# Minibinder replacements against a thioesterase family protein

The target was a thioesterase family protein from a Gammaproteobacteria bacterium.

Target sequence: MHDHSAARNGIHVSTLRVVPEWLDYNGHMNVAYYSLAFDVAGENFVKELGMGEDYTARTRNSWMVVEAHITYQNEARLDEELRISSRALAASPKAAHLYQEMYRGEELLATQEQLVLHVSLETRRSSPFEAEVYANLEAAIGKQAHLAVPEWVGRTIGIRKKD

Starting binder: MRRRVSLEEFWRLAEEAARKLEGFRAEIPGKPPIYVRAVPYPDDRRLLVASTDDGDKVYVVAPERELEKAFEEFRRQVEEVLSR

Here is the predicted structure of the unmutated complex.
Amino acid sequence: MHDHSAARNGIHVSTLRVVPEWLDYNGHMNVAYYSLAFDVAGENFVKELGMGEDYTARTRNSWMVVEAHITYQNEARLDEELRISSRALAASPKAAHLYQEMYRGEELLATQEQLVLHVSLETRRSSPFEAEVYANLEAAIGKQAHLAVPEWVGRTIGIRKKD
Amino acid sequence: MRRRVSLEEFWRLAEEAARKLEGFRAEIPGKPPIYVRAVPYPDDRRLLVASTDDGDKVYVVAPERELEKAFEEFRRQVEEVLSR
Repeated sequence: MHDHSAARNGIHVSTLRVVPEWLDYNGHMNVAYYSLAFDVAGENFVKELGMGEDYTARTRNSWMVVEAHITYQNEARLDEELRISSRALAASPKAAHLYQEMYRGEELLATQEQLVLHVSLETRRSSPFEAEVYANLEAAIGKQAHLAVPEWVGRTIGIRKKD
Repeated sequence: MRRRVSLEEFWRLAEEAARKLEGFRAEIPGKPPIYVRAVPYPDDRRLLVASTDDGDKVYVVAPERELEKAFEEFRRQVEEVLSR
């Protein structure tokens, strides 16, 4: 995986490069690969919170996306460097509200808003975050809670009338 | 919104947050900005969390019936972080 990641002020950033396998026949990044890129960045973010493969092996817990909303703002093309930010907006003992933005330079290409649920692989039911992970999640939320709510958060799909 | 507070006022707000399951962000003179939050946790417990903008984190899992004792431990750990 050709990415670089870092966390700052509760916002985690990953970078990826658009490769030929990600393109449709029009030379633009296929919508499925936007989801993959967001997934790679999201996994890096949750690893910083203390989740991921080692956590799952130790606790038999994982996380599951139960709702996702993606907006596509601009196309991505071959060999472009994507910068993907990930942040947690809110949490409960068993769930987190995540938000991601994908950029080329300073140009917004796409956003993803997710509800994720912490689950036990033994019971196949939702389960509470382990205390350290929940604390990390709340700390990340707190570091960015003073920032404006992103414009794209909470949007619904619909046909809009002309202004 | 961040609150500029004395250390004494910070502790009053933190005790209130722990009792009411609330959170707040504070600026204390000479210290990094700090976020404090208390949230529900299973089995009649609370999770008390503090984090500073420069990366220090503290948490305590507090049984509701022992919240005062748990808050004393939380305070001790936060004081250690703030003294650096």

All structures and effects were computed rather than measured, each outcome coming from a comparison of predicted interfaces.

## 1. V49L

Binder V49, on strand 3, rested against target A135. Scored V49L. Predicted verdict: a gain, making this mutant the template.

L49 reached target E138 and A139 as well as A135. Binder L47 picked up target A131, while binder S51 and K57 lost target A139. The longer side chain probably filled space beside the helix's small alanines.

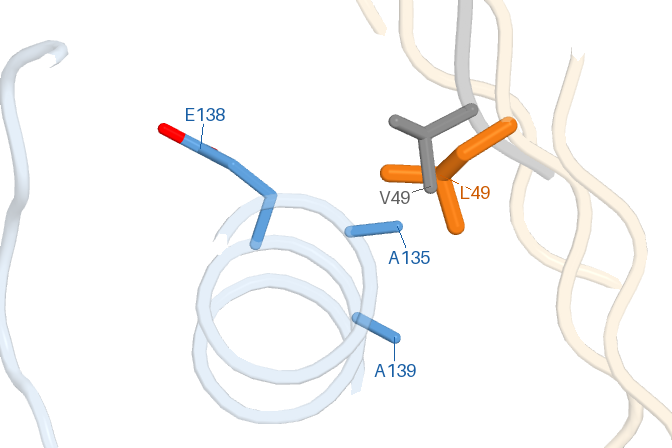
V49L with target A135, E138 and A139; close-ups show old side chains in gray, new ones in orange and target residues in blue. Each close-up shows one of several predicted models, with close polar atoms joined by dashes; some don't hold up in repeat predictions, and the text doesn't count them.

## 2. P40I+Y59E

On binder strand 2, P40 grazed target P93 and Y134; on strand 4, Y59 covered target A131, E132 and A135. Under this mutant, interaction was predicted to be strongly disfavoured.

The binder could not be placed reliably. Glutamate beside target E132 may have been repelled, though either replacement could have been responsible.

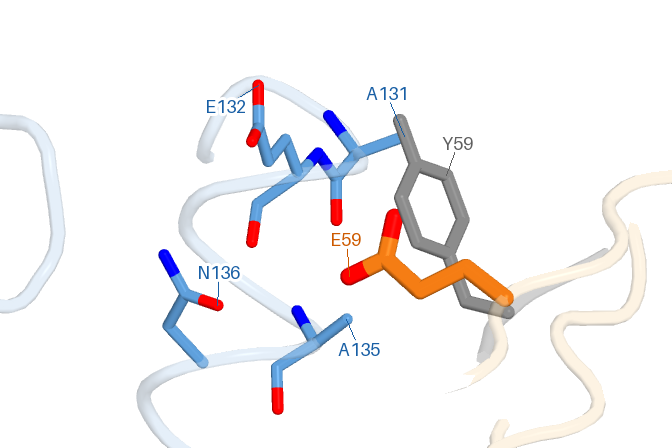
Y59E laid onto the template's pose, with target A131, E132, A135 and N136.

## 3. L47P+D53I

Binder L47, on strand 3, contacted target A131, Y134 and A135, while loop residue D53 brushed target R8. Per the model, binding moved sharply downward from the template.

No dependable arrangement emerged. Proline lacks a backbone NH and may have disrupted the strand, but its effect was not separated from D53I.

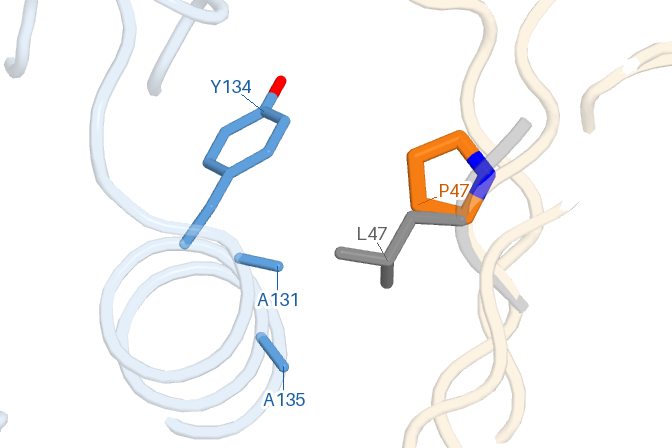
L47P laid onto the template's pose, with target A131, Y134 and A135.

## 4. P40Q+Y41F

Binder P40 lay at the fringe of target P93 and Y134. Its neighbour Y41 hydrogen-bonded to the target backbone at F129 and A131 and leaned on A131 and Y134. Scored the pair. Predicted verdict: a large loss.

The complex was uncertain. Removing the tyrosine hydroxyl was a plausible cause, although P40Q also changed the backbone's freedom.

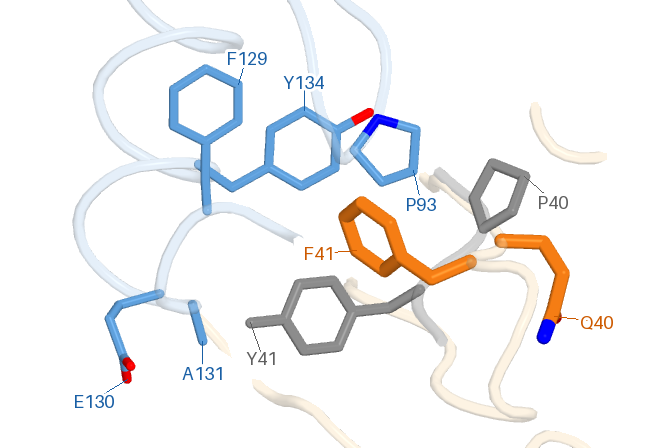
P40Q+Y41F laid onto the template's pose, with target P93, F129, E130, A131 and Y134.

## 5. Y41L

This mutant replaced only binder Y41, the hydrogen-bond partner of target F129 and A131. Under Y41L, modelled interaction was heavily disfavoured.

The binder found no reliable position. Leucine kept hydrophobic bulk but offered neither ring nor hydroxyl, suggesting that bulk was insufficient here.

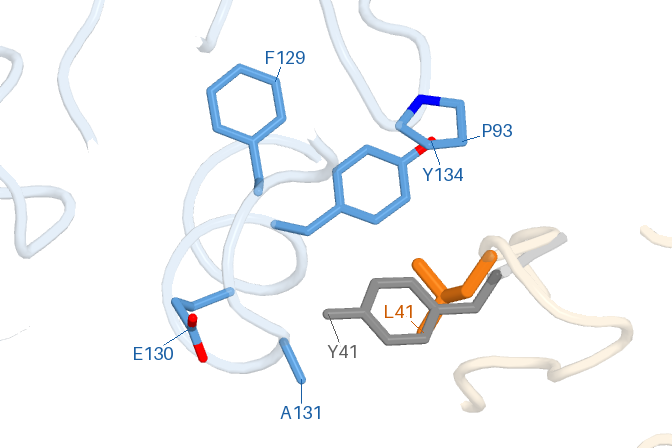
Y41L laid onto the template's pose, with target P93, F129, E130, A131 and Y134.

## 6. P42L+K57M

Binder P42, on strand 2, sat against target P93 and P128; K57, on strand 4, touched and hydrogen-bonded to target N136. Predicted binding fell far below the template's.

The docking was unresolved. Losing proline's rigidity, lysine's hydrogen-bonding amine, or both could have accounted for this.

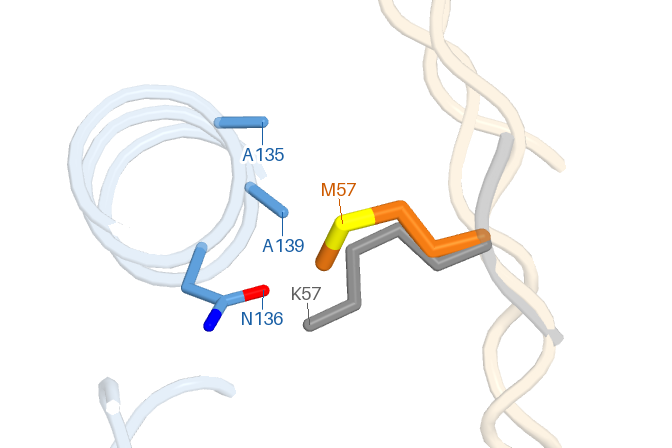
K57M laid onto the template's pose, with target A135, N136 and A139.

## 7. P40A+L49F

Binder P40 skimmed target P93 and Y134, and L49 spanned target A135, E138 and A139. Scored both replacements together. Computed verdict: a large loss.

F49 kept the same partners, and A40 grazed only target P93. Binder R25 gained a hydrogen bond to the target's G142 backbone, and binder Y35 touched and hydrogen-bonded to target E138. However, binder V39 lost target E138, and binder Y41 lost both its hydrogen bond and its packing with target A131. The larger ring may have displaced the sheet, though P40A could also have contributed.

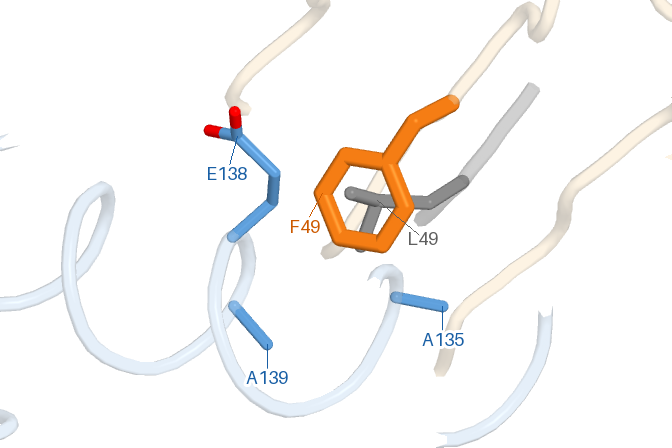
L49F with target A135, E138 and A139.

## 8. R45E

Binder R45, on strand 3, had no persistent target partner. Under R45E, interaction was expected to be strongly disfavoured.

No trustworthy complex formed, which the contacts did not explain. The charge reversal might have disturbed the binder's fold or its approach to this glutamate-rich surface.

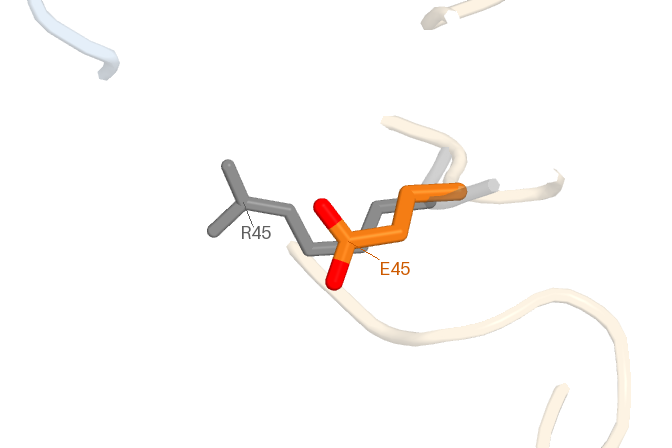
R45E laid onto the template's pose, with no target residue near enough to draw.

## 9. D53E+K57L

Binder D53 lightly touched target R8, and K57 hydrogen-bonded to target N136. Per the model, binding dropped steeply relative to the template.

Placement was unreliable. Like methionine, leucine could not reproduce lysine's hydrogen bond, a possible shared cause, but neither replacement was tried alone.

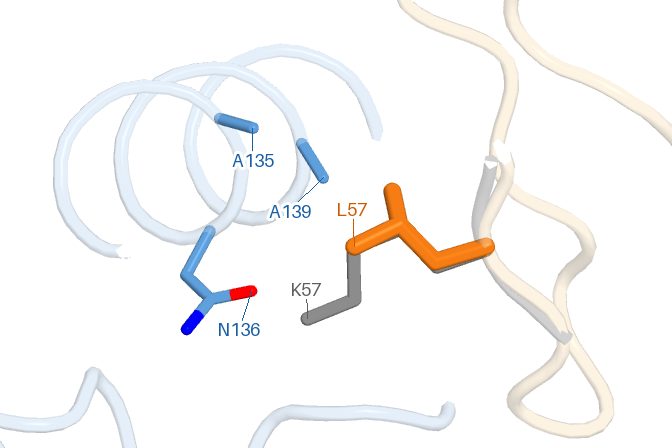
K57L laid onto the template's pose, with target A135, N136 and A139.

## 10. R2G+L47A

Binder loop residue R2 made no lasting target contact, whereas L47 met target A131, Y134 and A135. Scored R2G+L47A. Predicted verdict: a large loss.

The binding geometry remained doubtful. Alanine probably left a hydrophobic gap, although an indirect effect of R2G could not be excluded.

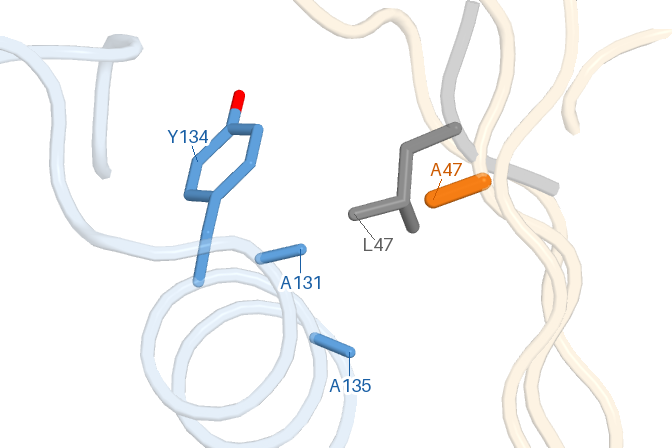
L47A with target A131, Y134 and A135.

## 11. Y59L

Binder Y59 lay across target A131, E132 and A135. Under Y59L, predicted interaction was greatly disfavoured.

L59 retained target A131 and E132 but missed A135. Binder L47 also lost target Y134, and binder K57 no longer nestled against target N136. The broad ring probably covered the helix and supported neighbouring contacts in a way that neither leucine nor glutamate could.

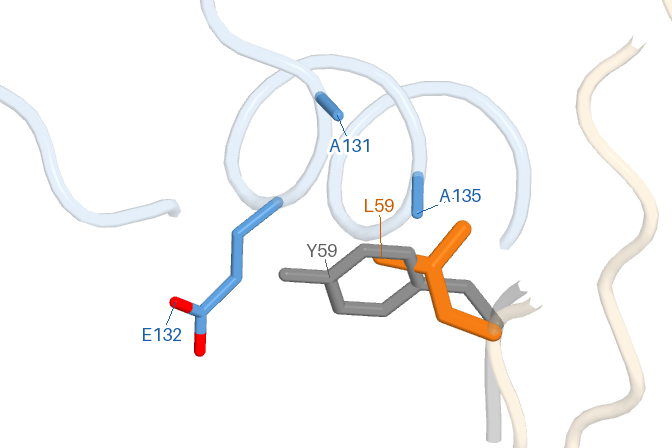
Y59L with target A131, E132 and A135.

## 12. L47E

Only binder L47, facing target A131, Y134 and A135, was replaced. Modelled binding moved far downward from the template.

The binder had no well-defined placement. Glutamate probably suited this nonpolar patch poorly, since burying its charge would cost hydration.

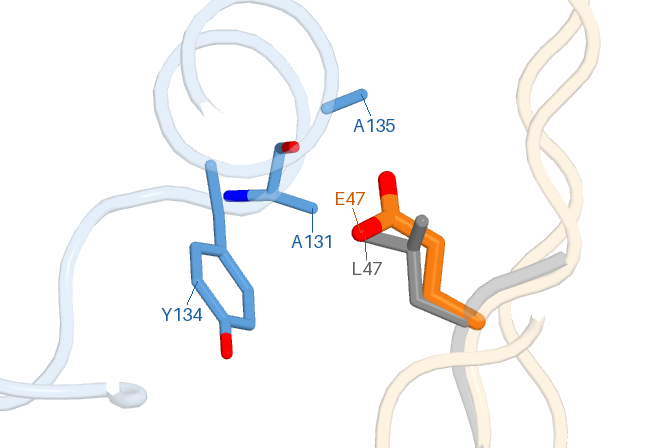
L47E laid onto the template's pose, with target A131, Y134 and A135.

## 13. R2Y+L47M

Binder R2 had no regular partner, and L47 occupied the patch at target A131, Y134 and A135. Scored this pair. Computed verdict: a large loss.

The complex was again uncertain. Methionine preserved hydrophobicity, so leucine's branched shape may have mattered, consistent with the other position 47 mutants. R2Y remained an alternative explanation.

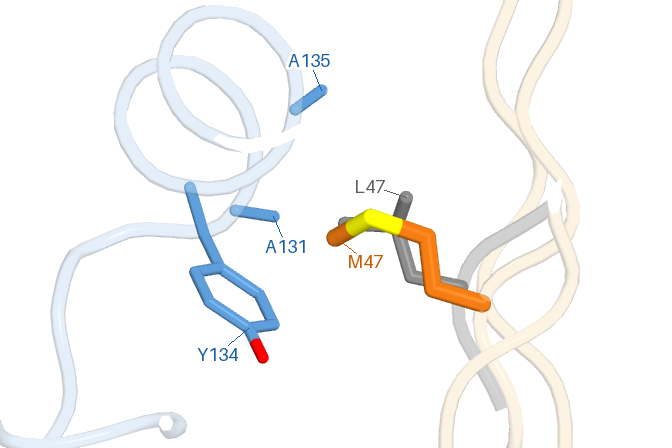
L47M with target A131, Y134 and A135.

## 14. Y41F

Binder Y41 held the target backbone at F129 and A131, its ring against A131 and Y134. Under Y41F alone, interaction was predicted to be severely disfavoured.

No reliable docking remained. Only the hydroxyl had been removed, so its hydrogen bonds probably anchored the binder, an inference that also fitted Y41L and P40Q+Y41F.

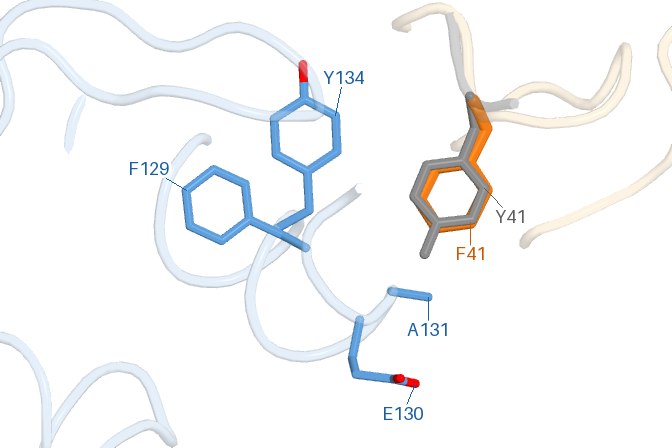
Y41F laid onto the template's pose, with target F129, E130, A131 and Y134.

## 15. E22G+R25Y

Binder loop residue E22 had no stable target contact, and R25, on strand 1, just reached target K143. Per the model, binding moved sharply upward, and this mutant became the template.

Y25 settled against target K143, which also gained a salt bridge with binder D53; G22 remained out of contact. Tyrosine may have relieved repulsion between two positive side chains while cradling the lysine's hydrocarbon stem. Glycine may have eased the loop, so neither replacement could take sole credit.

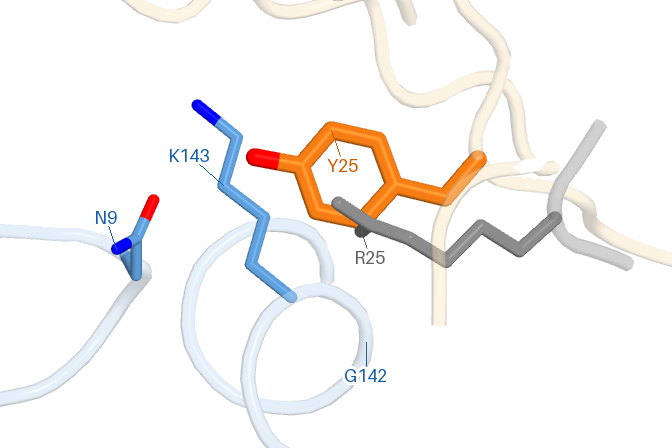
R25Y with target N9, G142 and K143.

## The resulting design

The best design carried E22G+R25Y+V49L and ranked far above the start, with a confidently predicted interface.

Final binder: MRRRVSLEEFWRLAEEAARKLGGFYAEIPGKPPIYVRAVPYPDDRRLLLASTDDGDKVYVVAPERELEKAFEEFRRQVEEVLSR

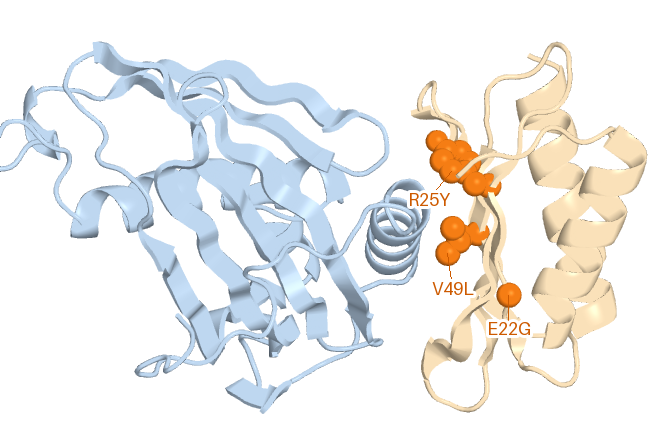
The whole final complex, with the target pale blue, the binder pale orange and side chains differing from the start as orange spheres.

## What the target wanted

The predictions favoured a binder sheet lying across the target's A131–K143 helix. Binder Y41 needed its hydroxyl for the target backbone at F129 and A131. The target's alanine-rich face suited leucines at binder 47 and 49 and a broad tyrosine at 59, with binder V39 against target Y134 and E138.

Around this core, the best model paired binder R37 with target E138, binder K57 with target N136, and binder P42 with target P93 and P128. Target K143 was enclosed by binder tyrosines 25 and 35, hydrogen bonds from S51 and the T52 backbone, and acidic D53.

Predicted binding suffered from removing the binder's Y41 hydroxyl, shrinking Y59, or placing glutamate at 45 or 47. Phenylalanine at 49, nonpolar residues at 57 and replacing proline 40 or 42 also warranted caution, though these were tried only in pairs.